Student: The target is a reactive intermediate/imine deaminase from Enterococcus villorum, with this sequence: MFNHKLYMKFIMYVGDFIFVLGQLPVDPTTGEICSDDINAQTSPIMINISQLLGELELTMDDAVKTTCFLTDMNNYESFNQVYALYFSDRFPEKSAFQVVALLKGELVEIEWIFAKK

The starting design is an 88-residue minibinder: SIENRLLQAAIEELEAAKFDPNVNVSDEDLDRLIEMLEEGMEKGLTMEEVMRLLSEILLKVYEKMGYDKEKFLAFATDFMNALREAMQ

The two are predicted to dock like this:
């Protein structure tokens, strides 16, 4: 049995806000990190959040804040090239921090705040 | 348990809020919310129940802050960070 609980999908509904905690670049079937490449880790995060947004009838335009945690800020530009592809007209407020390590040894993790209209 | 670590982190953020002028919620109101979290810890909630309780707590804070979006988002961002740290 896979340990799907290591793939973190913690959602809080607070009035018009939706808070999505720690989106990890894990394979949902194995619960393991898919790659040691920053681009390959960023894409699953963005794809998974996009699927969640579809279920919530939201889009990336509803994002108001992201908090990005990277283990190596030298990866920031490569990370951002993939991340930015998922936004069209406006970007949410973004904070990016370097951390010593992340829970599963991944290179990147993103927290999200969305606002419904 | 990880569930109780999340509830404890939320309690600590509400205690800290008593000293944060930007939150501007009475100590009495914050204590009632803390009591809800303490009751949740005694019940041994599931992760799903914890997330629902935390959502209810945040909504009550938002309400008590007069639905001030900017000040609430600042508090909620700190609240989310405390939850993230508690999971580690």
């Amino acid at each position: 049995m896979f340990n799907h609980k290591l793939y973190m999908k913690f959602i809080m509904y607070v009035g018009d806000f939706i808070f999505v905690l720690g989106q990890l670049p894990v394979d949902p079937t194995t619960g393991e990190i898919c790659s040691d490449d920053i681009n390959a880790q960023t894409s699953p995060i963005m794809i998974n959040i996009s699927q969640l947004l579809g279920e919530l009838e939201l889009t990336m335009d509803d994002a108001v804040k992201t908090t990005c945690f990277l283990t190596d800020m030298n990866n920031y530009e490569s990370f951002n090239q993939v991340y930015a592809l998922y936004f069209s007209d406006r970007f949410p407020e973004k904070s990016a921090f370097q951390v010593v390590a992340l829970l599963k040894g991944e290179l990147v993790e993103i927290e999200w705040i969305f606002a419904k209209k | 348990s990880i569930e109780n670590r999340l509830l404890q982190a939320a309690i600590e953020e509400l205690e800290a809020a008593k000293f944060d002028p930007n939150v501007n919620v009475s100590d009495e109101d914050l204590d009632r919310l803390i009591e809800m979290l303490e009751e949740g810890m005694e019940k041994g909630l599931t992760m799903e129940e914890v997330m629902r309780l935390l959502s209810e707590i945040l909504l009550k804070v938002y309400e008590k802050m007069g639905y001030d979006k900017e000040k609430f988002l600042a508090f909620a961002t700190d609240f989310m960070n405390a939850l993230r740290e508690a999971m580690q």

How does it sit?

Tutor: Binder helices 3 and 4 lie across the target's strands, covering a hydrophobic patch that includes target Phe10, Met12, Val14, Phe17, Phe19 and Leu21. Every structure and effect on binding here is a computational judgment from a structure prediction model, not a measurement.

Student: What happens with L58V, K69D and R84Y?

Tutor: This candidate is predicted to destabilize the complex. Binder Val58 keeps leucine's partners, but Asp69 nearly loses target Phe17. Binder Tyr84 leaves target Phe69 for Gly22 and a hydrogen bond to Glu109, which apparently does not compensate. Only improvements carry forward, so the starting design remains the parent sequence.

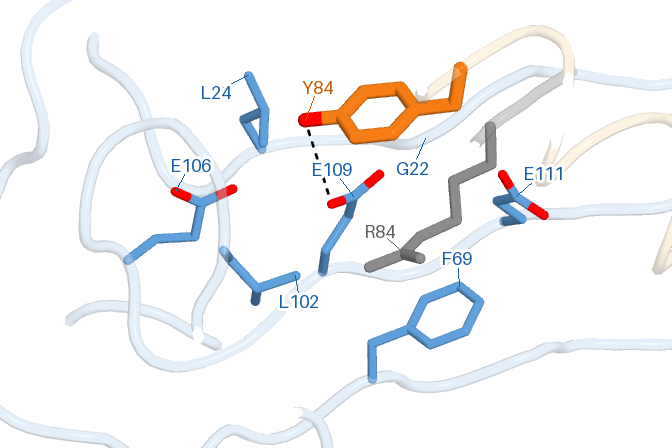
R84Y is shown with the old side chain gray, the new one orange, and target residues including Gly22, Phe69 and Glu109 blue. In every panel, a dashed line is a polar contact in that particular model; the text goes by what most predictions agree on, which may be fewer bonds.

Student: What about M80Y with R84T?

Tutor: By the model, it is far less likely to bind. Binder Tyr80 hydrogen-bonds to the backbone of target Val20 and Leu21, and binder Thr84 to target Glu111. However, these positions give up target Ile113 and Phe69, and helix 3 loses some packing, so the bulky ring may shift the fit.

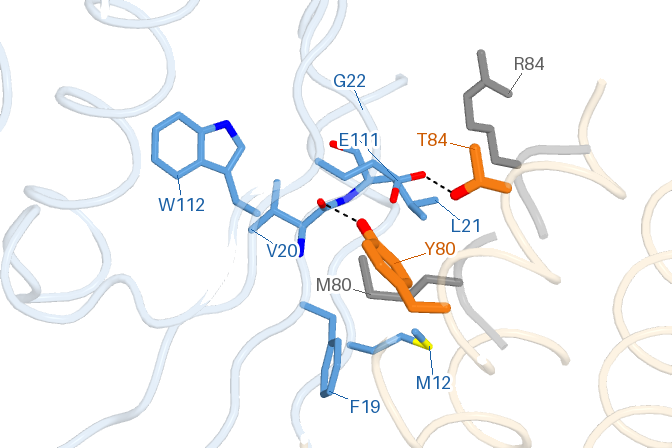
M80Y and R84T appear beside target Val20, Leu21 and Glu111.

Student: And L58Q with F72Y?

Tutor: The pair is predicted to destabilize the complex. Binder Tyr72 keeps phenylalanine's partners, while Gln58 loses target Phe19. Both edits put polar groups on a greasy surface, a plausible cost.

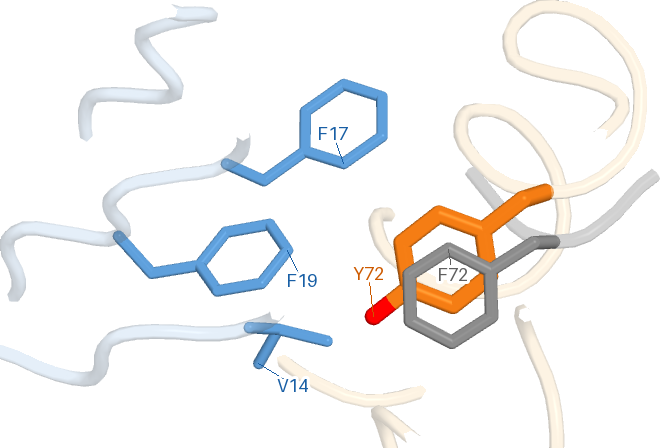
F72Y appears with target Val14, Phe17 and Phe19.

Student: How do F72L and M80D fare?

Tutor: Binding is much less likely, by the model, which finds no reliable placement. In the parent sequence both positions touch target Phe19, so removing a ring and burying a charge could each hurt.

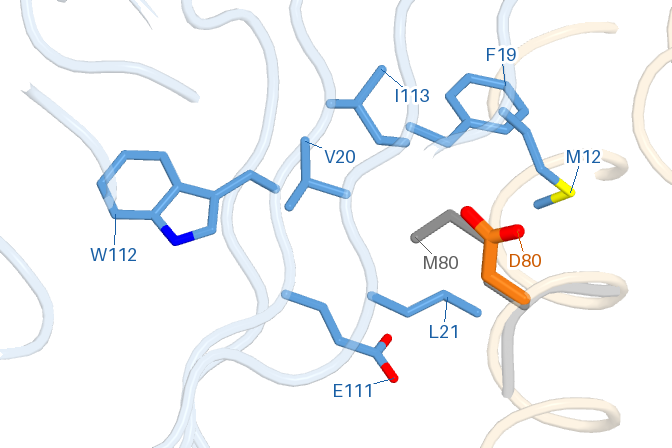
M80D is overlaid on the parent pose near target Phe19, Leu21 and Glu111.

Student: What do M47V and R84Y do?

Tutor: Predicted stability is about unchanged, and the parent sequence stays. Binder residue 47 trades target Phe10 for Lys9, while binder Tyr84 keeps target Phe69 and adds Glu111.

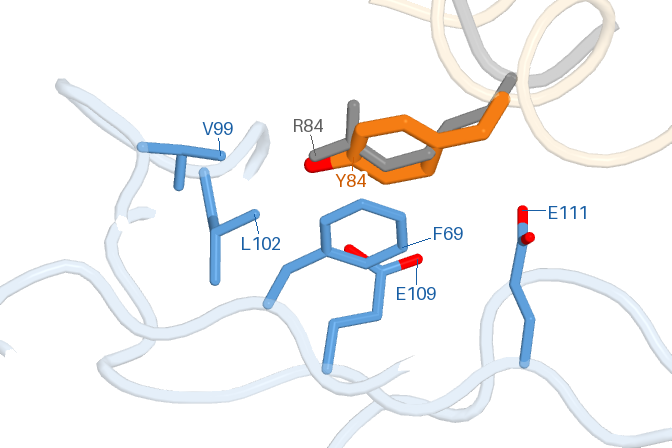
R84Y is drawn with target Phe69, Glu109 and Glu111.

Student: And L58T with L83N?

Tutor: They are predicted to destabilize the complex severely, leaving its arrangement uncertain. Both binder leucines rest against target Met12, and polar replacements probably cover it poorly.

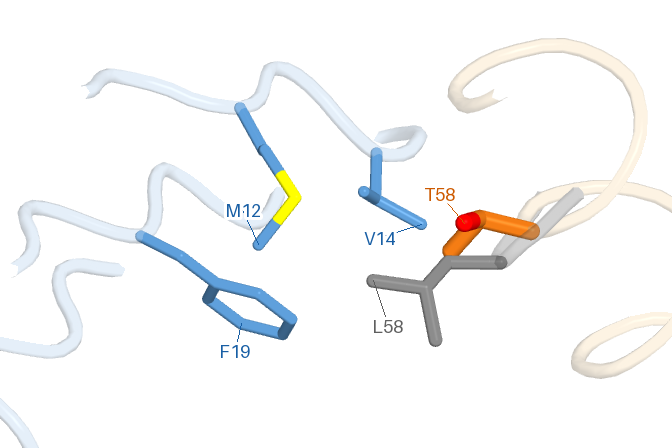
L58T is overlaid on the parent pose beside target Met12, Val14 and Phe19.

Student: What about L6M with M51R?

Tutor: They are predicted to stabilize the complex greatly, and this candidate becomes the parent sequence. Binder position 6, previously without a steady partner, now reaches target Phe10. Binder Arg51 keeps that same ring and exchanges target Met12 for Ile11; its long stem can pack while its charged tip favors polar surroundings. Binder Arg84 also gains target Tyr7 and a salt bridge to Glu109. Neither edit can be credited alone.

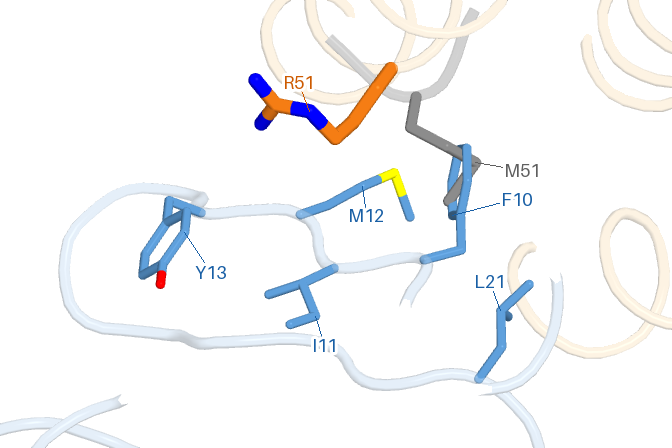
M51R appears with target Phe10, Ile11 and Met12.

Student: How do L58R and Y62W compare with that?

Tutor: This candidate is far less likely to bind, by the model, and has no dependable pose. Binder Arg58 would bring charge against target Met12 and Val14, while binder Trp62 might crowd target Phe17.

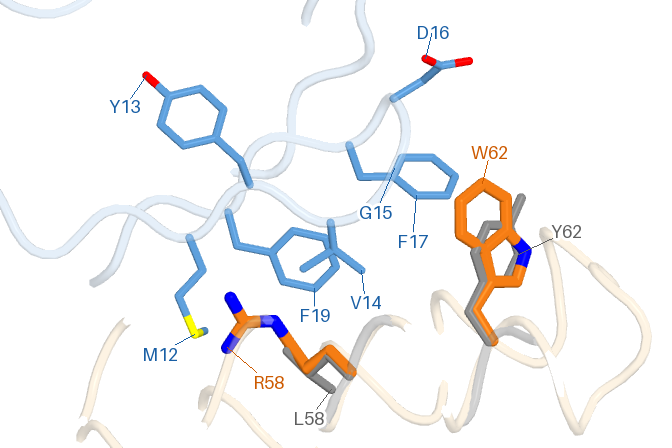
L58R and Y62W are overlaid on the parent pose near target Met12, Val14 and Phe17.

Student: And S55A, K69R and M80L?

Tutor: Strong destabilization is predicted. Binder positions 55 and 69 keep their neighbors, but Leu80 loses target Glu111, and contacts elsewhere with target Leu6, Tyr7 and Met12 thin out. Branched leucine may fit worse than flexible methionine, though the contacts hardly explain so large a drop.

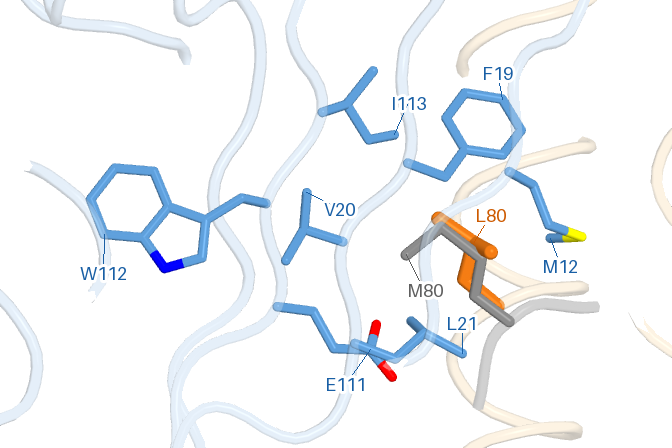
M80L is drawn among target Phe19, Leu21, Glu111 and Ile113.

Student: What comes of E42K, Y62E and M80Q?

Tutor: The candidate is more likely to bind, by the model, so all three edits join the parent sequence. Binder Gln80 keeps methionine's packing and adds hydrogen bonds to the backbone of target Val20 and Trp112. An amide can both donate and accept, which plausibly suits this site. Binder Glu62 still lies against target Phe17, and binder Lys42 has no steady target contact. Their separate contributions are unresolved.

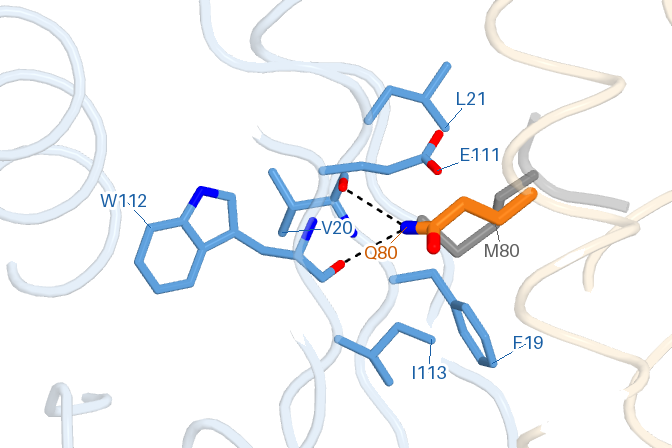
M80Q appears with target Phe19, Val20, Leu21 and Trp112.

Student: What about L59E, E62P and L73R?

Tutor: These are predicted to destabilize the complex heavily, and no trustworthy pose emerges. Charges replace binder leucines that cover target Val14, Phe17, Val64 and Ile113, and proline may disrupt helix 3.

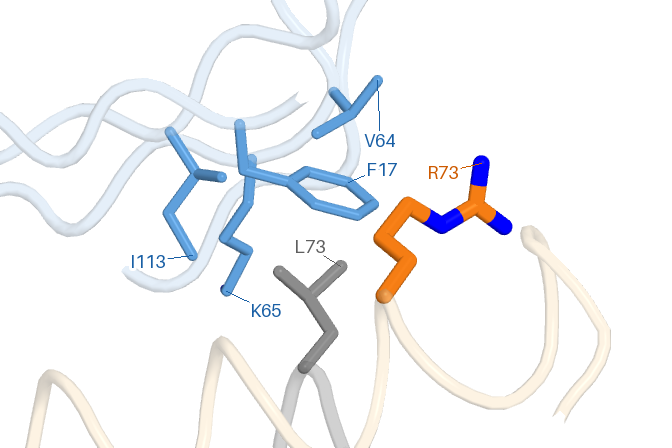
L73R is drawn with target Phe17, Val64, Lys65 and Ile113.

Student: And L59F with F72W?

Tutor: By the model, binding becomes far less likely, with no settled placement. The original side chains meet target Val14, Phe17 and Phe19, where larger ones may lack room despite being hydrophobic.

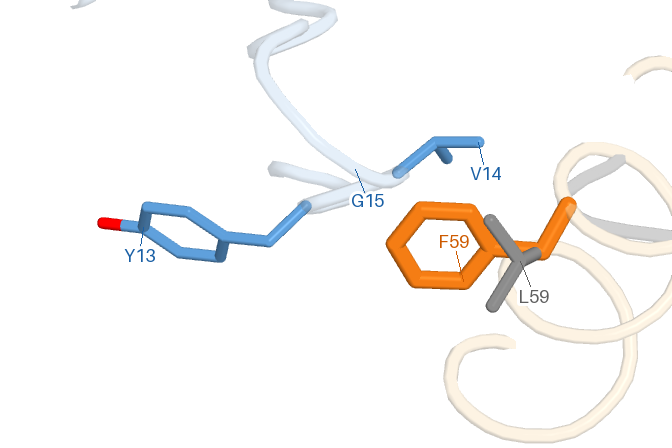
L59F is overlaid on the parent pose beside target Tyr13, Val14 and Gly15.

Student: How do L58N and Q80E fare?

Tutor: The prediction is a greatly destabilized complex of uncertain geometry. Binder Asn58 would put a polar group on target Met12 and Val14. Binder Glu80 lacks glutamine's hydrogen-bond donor and might repel target Glu111.

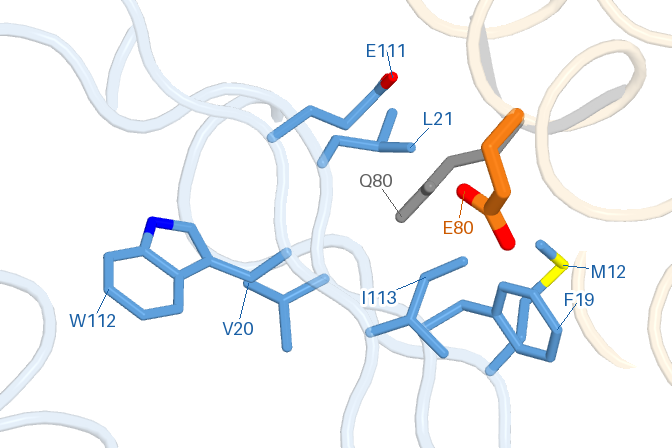
Q80E is overlaid on the parent pose near target Val20, Glu111 and Trp112.

Student: What do M6Y, L58R and L73A do?

Tutor: They make binding much less likely, by the model, which cannot place the binder reliably. Charge at binder position 58 is again suspect, and Ala73 is probably too short for target Val64 and Ile113. How binder Tyr6 would meet target Phe10 is unclear.

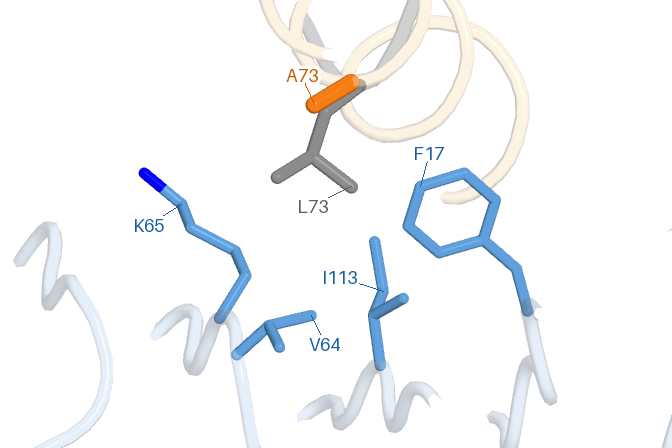
L73A is overlaid on the parent pose with target Phe17, Val64 and Ile113.

Student: And S55L, E62Y and M87I?

Tutor: This candidate is predicted to destabilize the complex sharply, without a credible pose. Binder Ser55 only grazes the target, and leucine might not fit there. Binder Met87 nestles among target Leu6, Tyr7, Phe10 and Leu21, which branched isoleucine may reach poorly.

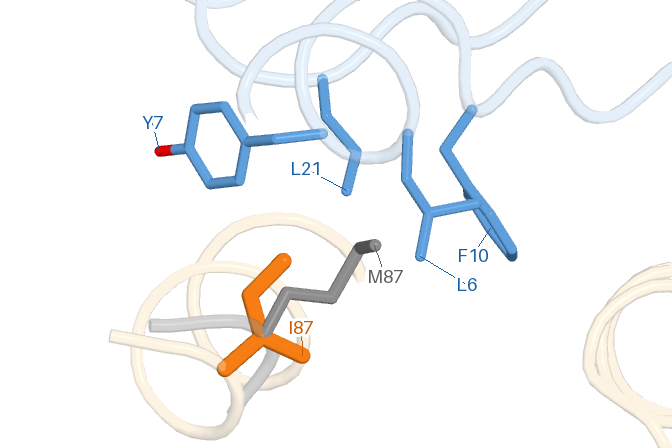
M87I is overlaid on the parent pose among target Leu6, Tyr7, Phe10 and Leu21.

Student: What about F72V, T77V and M87W?

Tutor: The model rates binding far less likely and leaves the placement unresolved. Binder Val72 would forfeit aromatic packing with target Phe17 and Phe19, while binder Trp87 could overfill methionine's site. Binder Thr77 has little contact to lose.

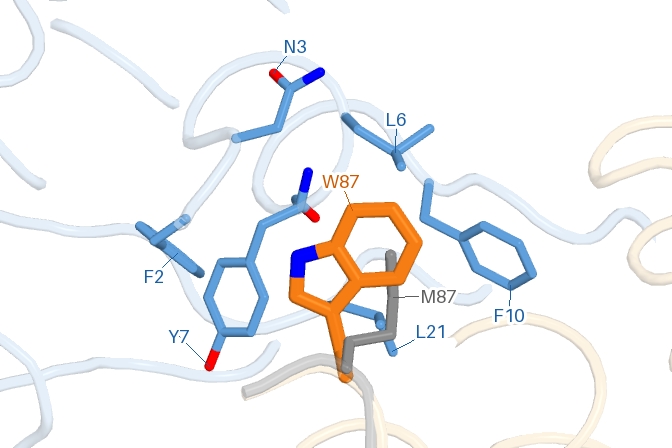
M87W is overlaid on the parent pose near target Leu6, Tyr7 and Phe10.

Student: How does A16L with E62Y do?

Tutor: It is predicted to destabilize the complex. Binder Tyr62 touches target Phe17 as glutamate does, and binder position 16 has no steady target contact either way. Some packing on target Leu6, Tyr7 and Glu111 disappears, but the contacts do not reveal which edit is responsible.

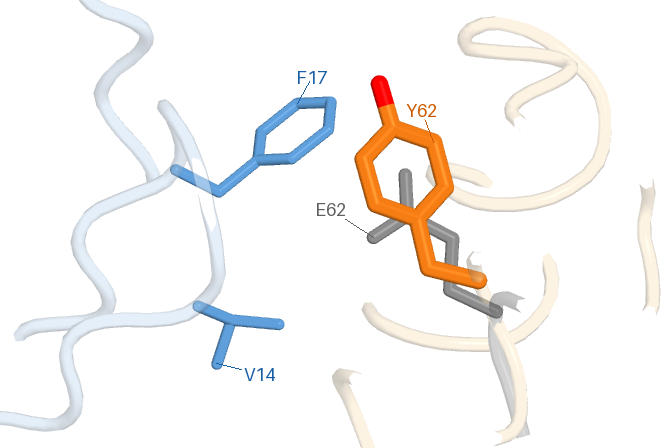
E62Y appears beside target Val14 and Phe17.

Student: And M41K with Q80M?

Tutor: This candidate is less likely to bind, by the model. Binder Met80 still packs but loses the backbone hydrogen bonds to target Val20 and Trp112. That supports a role for glutamine, although M41K, without steady target contact, could affect the binder's own fold.

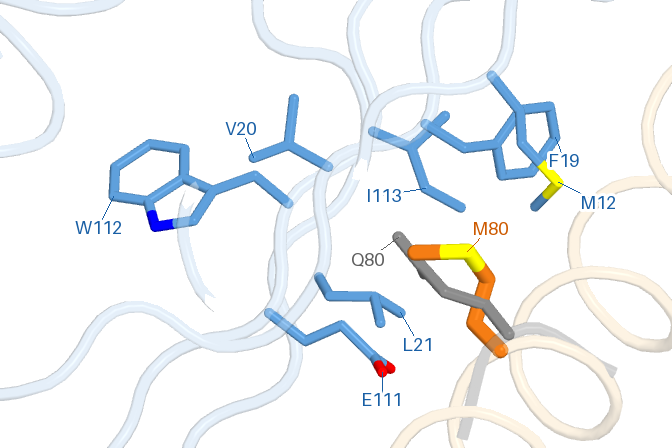
Q80M is drawn with target Met12, Phe19, Val20 and Trp112.

Student: Which design comes out best overall?

Tutor: The one carrying L6M, E42K, M51R, Y62E and M80Q. By the model it is far more likely to bind than the start, and its interface is confidently predicted. Its sequence is: SIENRMLQAAIEELEAAKFDPNVNVSDEDLDRLIEMLEEGMKKGLTMEEVRRLLSEILLKVEEKMGYDKEKFLAFATDFQNALREAMQ

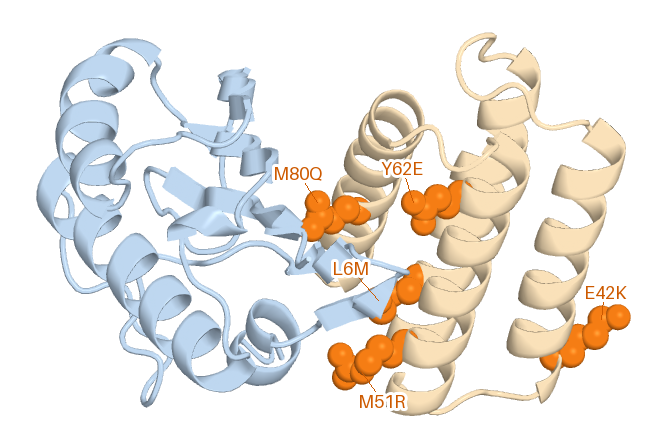
The whole final complex shows the target in pale blue and the binder in pale orange, with side chains that differ from the start as orange spheres.

Student: So what does this target want from a binder?

Tutor: The predictions favor a closely fitted hydrophobic core. Binder Leu58, Leu59, Phe72, Leu73, Ala76 and Leu83 cover target Met12, Val14, Phe17, Phe19 and Ile113, while binder Met6, Met47 and Met87 gather around target Phe10.

They also favor long polar side chains that both pack and find a partner. Binder Gln80 hydrogen-bonds to the target backbone at Val20 and Trp112, and in the final design binder Arg51 does so at target Ile11. Binder Lys69 and Arg84 form salt bridges with target Asp16 and Glu109, respectively, although position 84 tolerates tyrosine in one candidate.

The predictions disfavor charged or polar replacements for the core leucines, resizing binder Phe72 or Met87, and acidic, aromatic or leucine side chains at binder position 80. Since every candidate combines edits, each of these single-position preferences remains an inference.